This site poses a mixed chemical problem: it is mostly loop, with hydrophobic side chains scattered among charged ones, so a binder must cover the former while accommodating the latter. The target is a bacterial NAD(P)-dependent oxidoreductase, and the binder is a nanobody. No experiment stands behind these structures or outcomes; all are computed.

Target sequence: MCHLLAGTKMRLVVVGGAGSLYVNKEHTMTVADSPDFPDMYKPVAAAHQKALDFLRTQNNVRWTYISPAADFQADAPKTGTWIWAGEDFTLNGKGESIISYADYAAALVEEITKGNNIQKRISVVRA

Starting nanobody: QVQLVESGGGLVQAGGSLRLSCAASGSILIFANTGWYRQAPGKQRELVAVIDLFEDTNYADSVEGRSTISSDNAKNTVYLQLSSLKPEDTAVYYCNARSLLGRVRGDEYDYWGQGTQVTVSS

This is the structural model for those sequences.
């Protein structure tokens, strides 16, 4: 995919994982590095991390990697509100790392249509 | 599960100092926020100080300039240094920790200690 998009104006927007969000200021530890990170999520978190690591080497691709909140809920209602963040694990004003699939999809459309986070990993949580 | 154990409370003269400690043990050792709240008789529990994963701190106006929150991640312990203590600081001080993953693990978001009494005599 990336070799086909290299040097073009086309964007590559990737649905990322929360496991690669940083949990210290030195950016040496991630959510997935936590000793209590559930074993059942480790394979998918590793796959999402490999994708991010690869994208970071792609200097000629207009990629954007969007990490959801840690609690990524398929059946939760759409609220219509969200907070954008960057590389750091971020809680909302209620102290939660949560977002519904519906709000994540709406946020993704907002980034595609109005955003300019080229060659960046960003993240999104419910407001 | 998670246990938070406060220590360092006690009786102190006005103008004195105390260092409160909150040691965490159990299955969760990384918290998104850790902090201190206090509750005086007849009052609601109020924030005193909080420190996050990135060592950013926030203090209540009532203790700003007289308190310092810090963490020792090697010991899973958070400290609150209180100085220039006043009788108004008399309260039960509670440690709070906000879980990183919360209900993703089927855990609660917040954990609380049992509290430690601080009494400041005039």
């Amino acid at each position: 995919m990336c070799h086909l998009l290299a040097g073009t104006k086309m964007r590559l927007v990737v649905v990322g994982g929360a496991g690669s969000l940083y949990v210290n200021k030195e950016h040496t530890m991630t959510v997935a590095d936590s000793p209590d990170f559930p074993d059942m999520y480790k394979p998918v978190a590793a796959a999402h991390q490999k994708a991010l690591d690869f994208l970071r080497t792609q200097n000629n691709v207009r990629w954007t990697y969007i990490s959801p909140a840690a609690d990524f809920q398929a059946d939760a209602p759409k609220t219509g509100t969200w907070i954008w963040a960057g590389e750091d694990f971020t809680l909302n004003g209620k102290g939660e790392s949560i977002i519904s699939y519906a709000d994540y999809a709406a946020a993704l459309v907002e980034e595609i249509t109005k955003g300019n986070n080229i060659q960046k990993r960003i993240s999104v949580v419910r407001a | 599960q998670v246990q938070l154990v406060e220590s360092g409370g006690g009786l102190v003269q006005a103008g004195g100092s105390l260092r409160l400690s909150c040691a965490a043990s159990g299955s969760i050792l990384i918290f998104a926020n850790t902090g201190w709240y206090r509750q005086a008789p007849g009052k609601q529990r109020e924030l005193v100080a909080v420190i996050d994963l990135f060592e950013d701190t926030n203090y209540a106006d009532s203790v700003e300039g007289r308190s310092t929150i810090s963490s020792d991640n090697a010991k899973n312990t958070v400290y609150l240094q209180l100085s220039s203590l006043k009788p108004e600081d008399t309260a039960v001080y509670y440690c709070n920790a906000r879980s990183l993953l919360g209900r993703v693990r089927g855990d609660e978001y917040d954990y609380w200690g049992q509290g430690t009494q601080v009494t400041v005599s005039s």

Numbering runs sequentially along each chain, without an antibody scheme. Every replacement is in the binder and is made on the current lead, initially the starting nanobody.

## Positions 28 and 100

What does I28T/L100R do, given that Ile28 in CDR1 grazes target Asp36 and Leu100 in CDR3 rests on target Val23, Val31 and Phe89?

The predicted loss is large, and no reliable pose emerges. Putting a charge against a hydrophobic patch is a plausible cause, though the replacements are not separated.

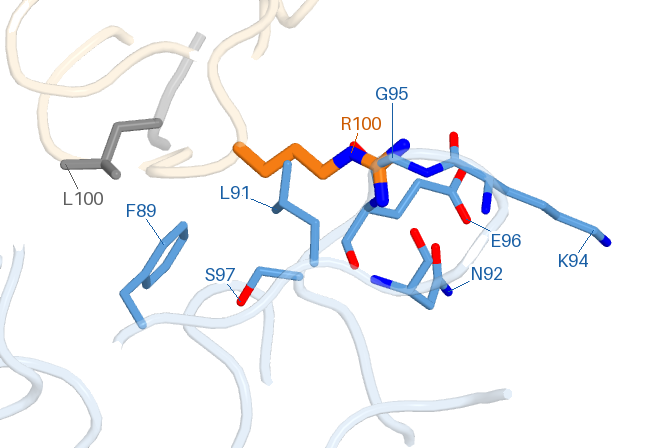
L100R, laid onto the earlier design's pose near target Phe89, Leu91 and Glu96, with the old side chain gray, the new one orange and target residues blue. Throughout, dashed lines are the polar contacts of just the one model drawn; the text goes by what most predictions agree on, which may be fewer bonds.

## Positions 27 and 29

In CDR1, Ser27 has no stable partner and Leu29 only brushes target Asp36. How does S27L/L29Y fare?

Predicted affinity decreases. Leu27 finds no partner either, while Tyr29 settles against Asp36, so the contacts do not explain the loss.

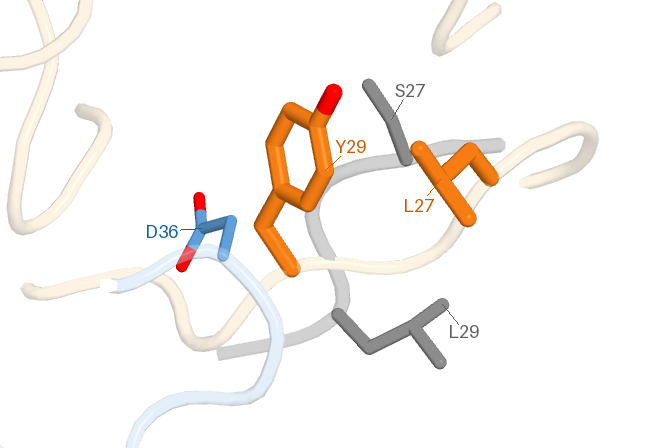
S27L/L29Y, with target Asp36.

## Positions 28 and 53

What about I28K/L53N, where Ile28 skims target Asp36 and Leu53 in CDR2 leans on target Val23?

The pair is predicted to be beneficial and becomes the current lead. Lys28 lightly touches target Pro35, and Asn53 hydrogen-bonds to the backbone of Val23. Binder Leu101 also gains target Val31 and Phe89, although a few other contacts lapse. An amide satisfying an exposed loop backbone may help, but the credit belongs to the pair.

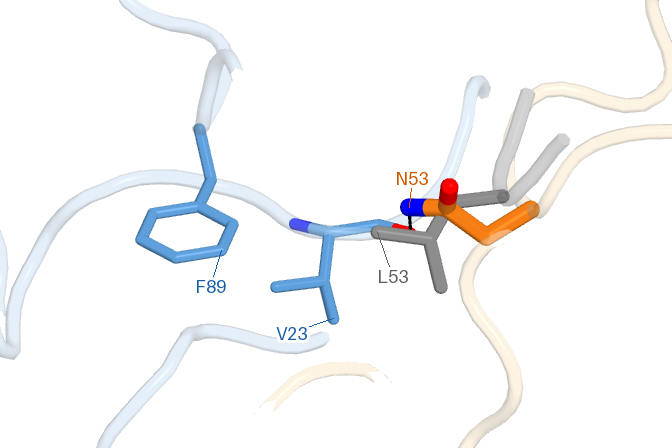
L53N, with target Val23 and Phe89.

## Position 101

Binder Leu101 now lies against target Val31, Asp36, Phe37 and Phe89. What is the effect of L101M?

The calculation disfavors it. Methionine keeps Val31 and Asp36 and adds target Ser34, but leaves both phenylalanines. Branched leucine probably fits this surface better than a slender, flexible chain.

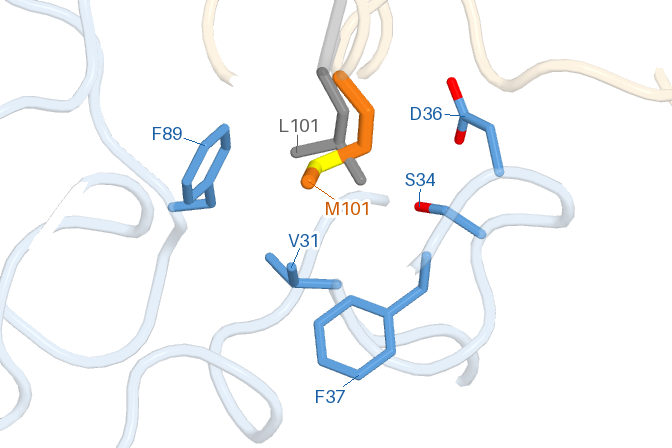
L101M, with target Val31, Ser34, Asp36, Phe37 and Phe89.

## Positions 31 and 101

What happens with F31L/L101M, which pairs that replacement with one at binder Phe31, a CDR1 residue lacking steady target contact?

Predicted affinity decreases sharply. Leu31 reaches target Ser34, but Met101 again misses the phenylalanines, and binder Leu100 loses target Val23. The drop exceeds that of L101M alone, suggesting that Phe31 supports the binder's loop structure.

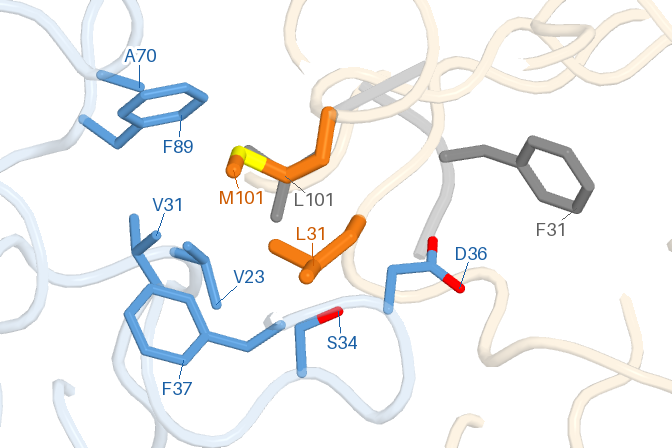
F31L/L101M, with target Val23, Val31, Ser34, Phe37 and Phe89.

## Positions 30 and 54

Binder Ile30 covers target Ser34 and Pro35, while Phe54 in CDR2 spans target Tyr22, Val23, Asn24 and Asp88. Where does I30V/F54L lead?

The result is a large predicted loss. Val30 trades Pro35 for target Met29, Leu54 retains only Asn24 and Asp88, and binder Leu101 loses target Phe89. Leucine may be too small to cover what the ring does.

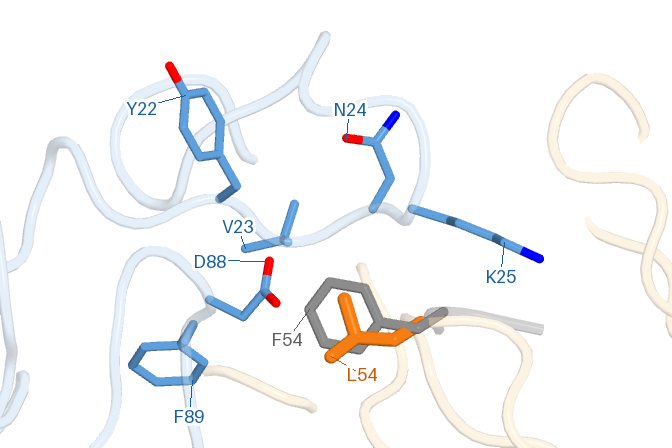
F54L, with target Tyr22, Val23, Asn24 and Asp88.

## Positions 101 and 103

How does L101Y/R103H turn out, replacing the leucine on the target's hydrophobic patch and a CDR3 arginine salt-bridged to target Glu96?

It is predicted to be strongly deleterious, and the model cannot place the binder confidently. Tyrosine may crowd the patch, while histidine is shorter than arginine and mostly uncharged; either could be responsible.

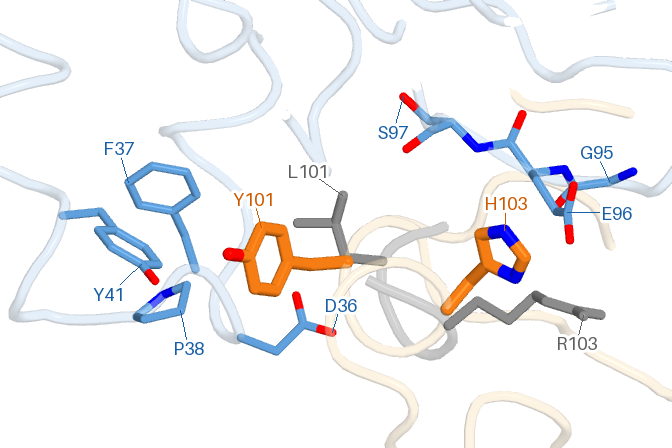
L101Y/R103H, with target Asp36, Phe37, Tyr41 and Glu96.

## Positions 53 and 101

Binder Asn53 bonds to the backbone of target Val23, and Leu101 still touches target Val31, Asp36, Phe37 and Phe89. What follows from N53L/L101T?

This design is disfavored by the calculation. The pose shifts: Leu53 meets Val23 and Phe89 but cannot make the side-chain hydrogen bond, and Thr101 only grazes target Val31, Ala70 and Asp71. Both the missing bond and the smaller, more polar threonine could contribute.

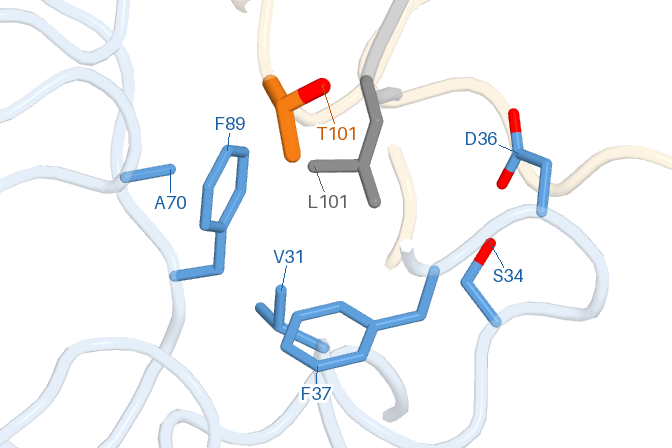
L101T, with target Val31, Asp36, Phe37 and Phe89.

## Positions 30 and 105

What comes of I30V/R105S, with Ile30 on target Ser34 and Pro35, and Arg105 in CDR3 hydrogen-bonded to the backbone of target Asp36?

The pair is predicted to be neutral, and the current lead stays. Val30 moves to target Met29, while Ser105 also hydrogen-bonds to Asp36, perhaps standing in for arginine. Tolerance of Val30 here points toward F54L as the costlier part of I30V/F54L.

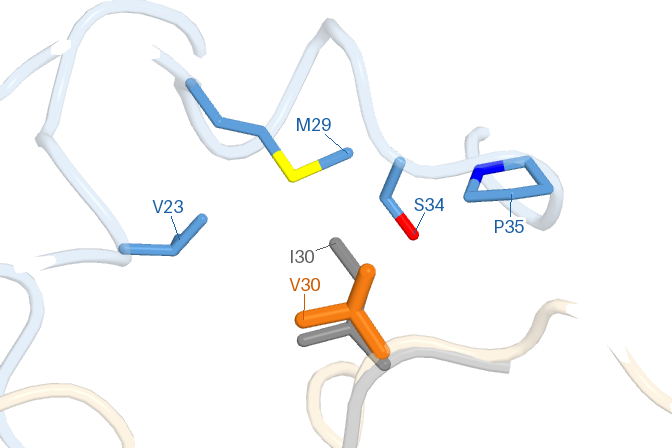
I30V, with target Met29, Ser34 and Pro35.

## Positions 29 and 98

In the current lead, Leu29 rests on target Asp36 and Arg98 in CDR3 has no lasting target contact. What does L29V/R98Q bring?

It brings a predicted gain, and both replacements are carried forward. Val29 only skims Asp36, and Gln98 has no partner. Binder Ile30 adds target Met29, but Leu101 loses target Val31 and Phe37, and binder Arg103 loses its salt bridge. These contacts offer no clear reason for the gain.

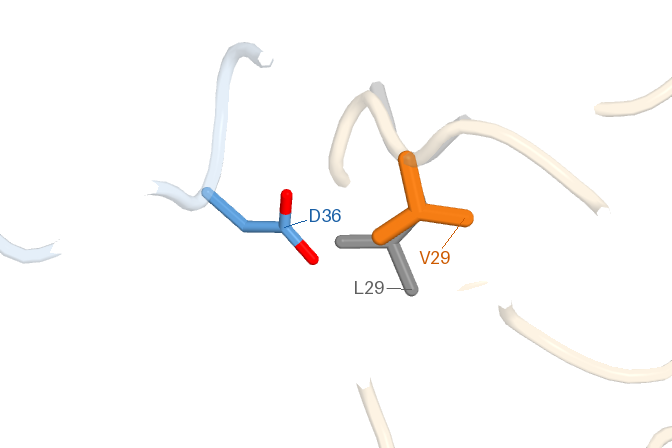
L29V, with target Asp36.

## Position 109

Binder Tyr109 in CDR3 makes glancing contact with target Gly95. How is Y109D received?

It is predicted to be deleterious. Asp109 has no steady contact with the target. The ring may help support CDR3 or cover the neighboring target loop, which a short acid would do poorly.

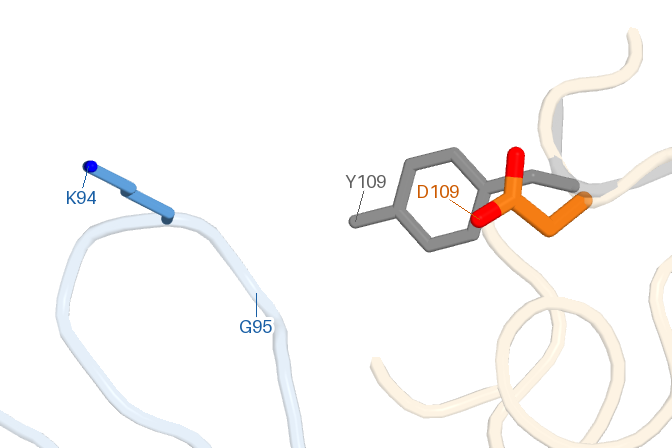
Y109D, with target Lys94 and Gly95.

## Positions 29 and 103

What does V29Y/R103W change, given that Val29 brushes target Asp36 and Arg103 now hydrogen-bonds to the backbone of target Lys94?

Predicted affinity decreases steeply. Tyr29 grazes target Pro35, and Trp103 lies against target Asp71, Phe89 and Ser97 without the backbone bond. The added packing may not compensate for losing arginine, though Tyr29 has now appeared in two disfavored designs.

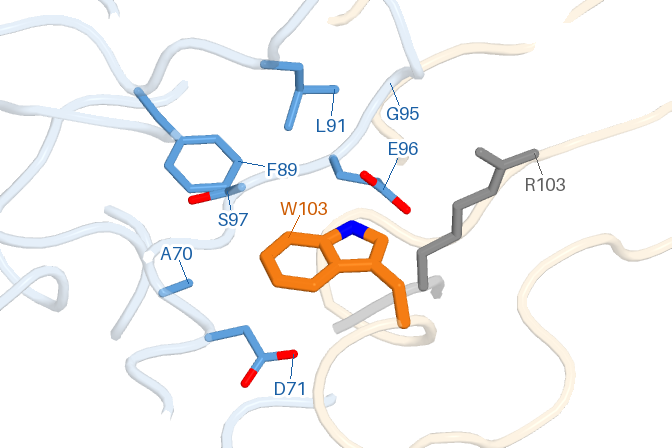
R103W, with target Asp71, Phe89, Glu96 and Ser97.

## Position 106

Binder Gly106 in CDR3 has no consistent target contact. What is the effect of G106Y?

The calculation favors it, and this design becomes the current lead. Tyr106 packs against target Asp71 and hydrogen-bonds to both Asp71 and Gln73, while binder Tyr109 settles onto target Gly95. A long ring tipped with a hydroxyl likely suits these polar strand residues, which glycine leaves unused.

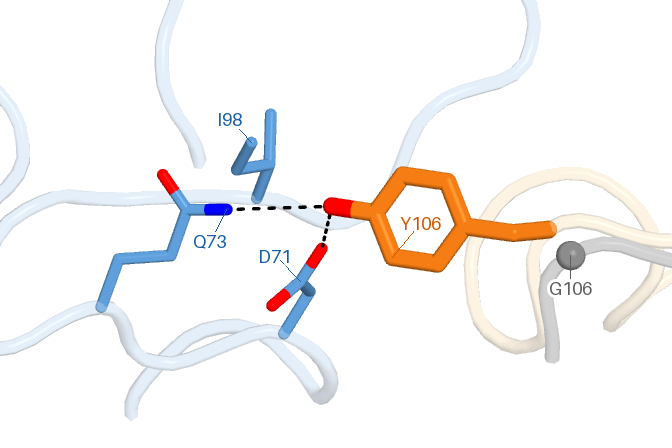
G106Y, with target Asp71, Gln73 and Ile98.

## Positions 103 and 106

Binder Arg103 bonds to the backbone of target Lys94 and lies along Gly95 and Glu96, while Tyr106 engages target Asp71 and Gln73. How does R103G/Y106V compare?

A large loss is predicted. Neither new residue holds a target contact, and binder Arg105 and Tyr109 lose their partners too. Removing two long hydrogen-bonding side chains probably loosens much of CDR3.

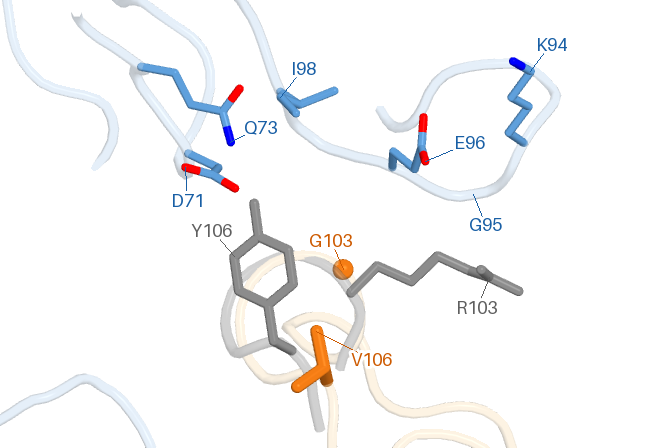
R103G/Y106V, with target Asp71, Gln73, Lys94, Gly95 and Glu96.

## Positions 54 and 103

What about F54L/R103T, which replaces the ring on target Tyr22, Val23, Asn24 and Asp88, and the arginine on target Lys94 through Glu96?

The calculation strongly disfavors it. Leu54 keeps only Asn24, Thr103 just reaches target Asp71, and binder Tyr106 loses its bond to target Gln73. Both replacements shorten the binder's reach, and either may drive the loss.

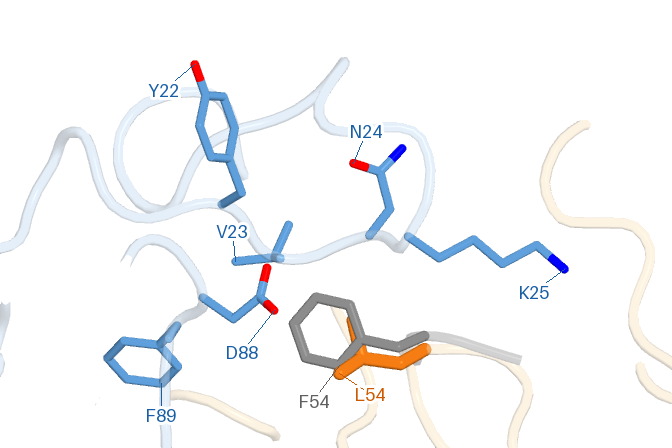
F54L, with target Tyr22, Val23, Asn24 and Asp88.

## Positions 105 and 109

Binder Arg105 bonds to the backbone of target Asp36, and Tyr109 rests on target Gly95. What does R105K/Y109R do?

Predicted affinity decreases greatly. Lys105 leaves Asp36 for a salt bridge with target Asp71, Tyr106 loses its hydrogen bond there, and Arg109 finds no partner. Lysine may compete with Tyr106, although losing the ring at 109 could also matter.

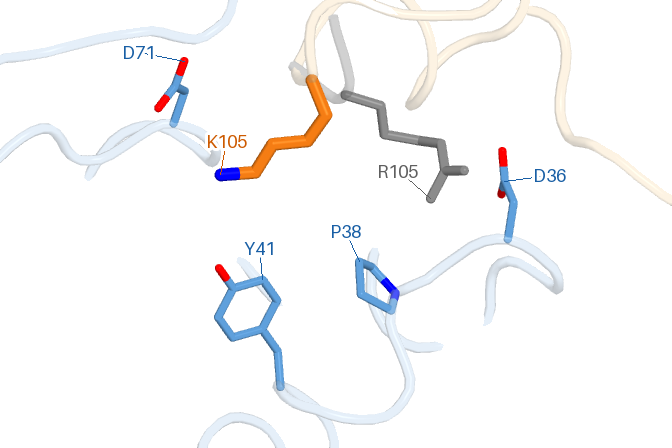
R105K, with target Asp36, Pro38, Tyr41 and Asp71.

## What this target wants

The best design overall carries I28K/L29V/L53N/R98Q/G106Y. Its interface is modelled confidently, and its predicted binding is far better than that of the starting nanobody.

Final nanobody: QVQLVESGGGLVQAGGSLRLSCAASGSKVIFANTGWYRQAPGKQRELVAVIDNFEDTNYADSVEGRSTISSDNAKNTVYLQLSSLKPEDTAVYYCNAQSLLGRVRYDEYDYWGQGTQVTVSS

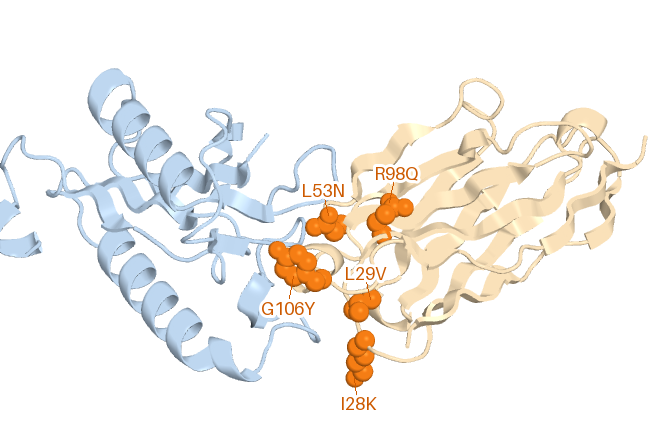
The whole final complex, with the target pale blue, the binder pale orange and side chains that differ from the start as orange spheres.

The predictions favor hydrophobic cover combined with hydrogen bonds to the target's loops and strands. In the binder, that means an aromatic Phe54 across target Tyr22 through Asn24, and leucines at 100 and 101 around target Phe89. The polar contacts come from Asn53 at the backbone of target Val23, Arg103 at the backbone of target Lys94, and Tyr106 at target Asp71 and Gln73. Position 105 appears to suit a hydrogen-bond donor that stays with target Asp36, and position 30 a branched hydrophobic residue near target Met29. Rings at binder positions 31 and 109 seem worth keeping despite little direct contact.

The clearest single-replacement evidence is for Tyr106 over glycine, Leu101 over methionine and Tyr109 over aspartate; the rest is inferred from pairs. On that weaker footing, the predictions advise against charge at 100, tyrosine at 29, leucine at 54, lysine at 105 and giving up arginine at 103.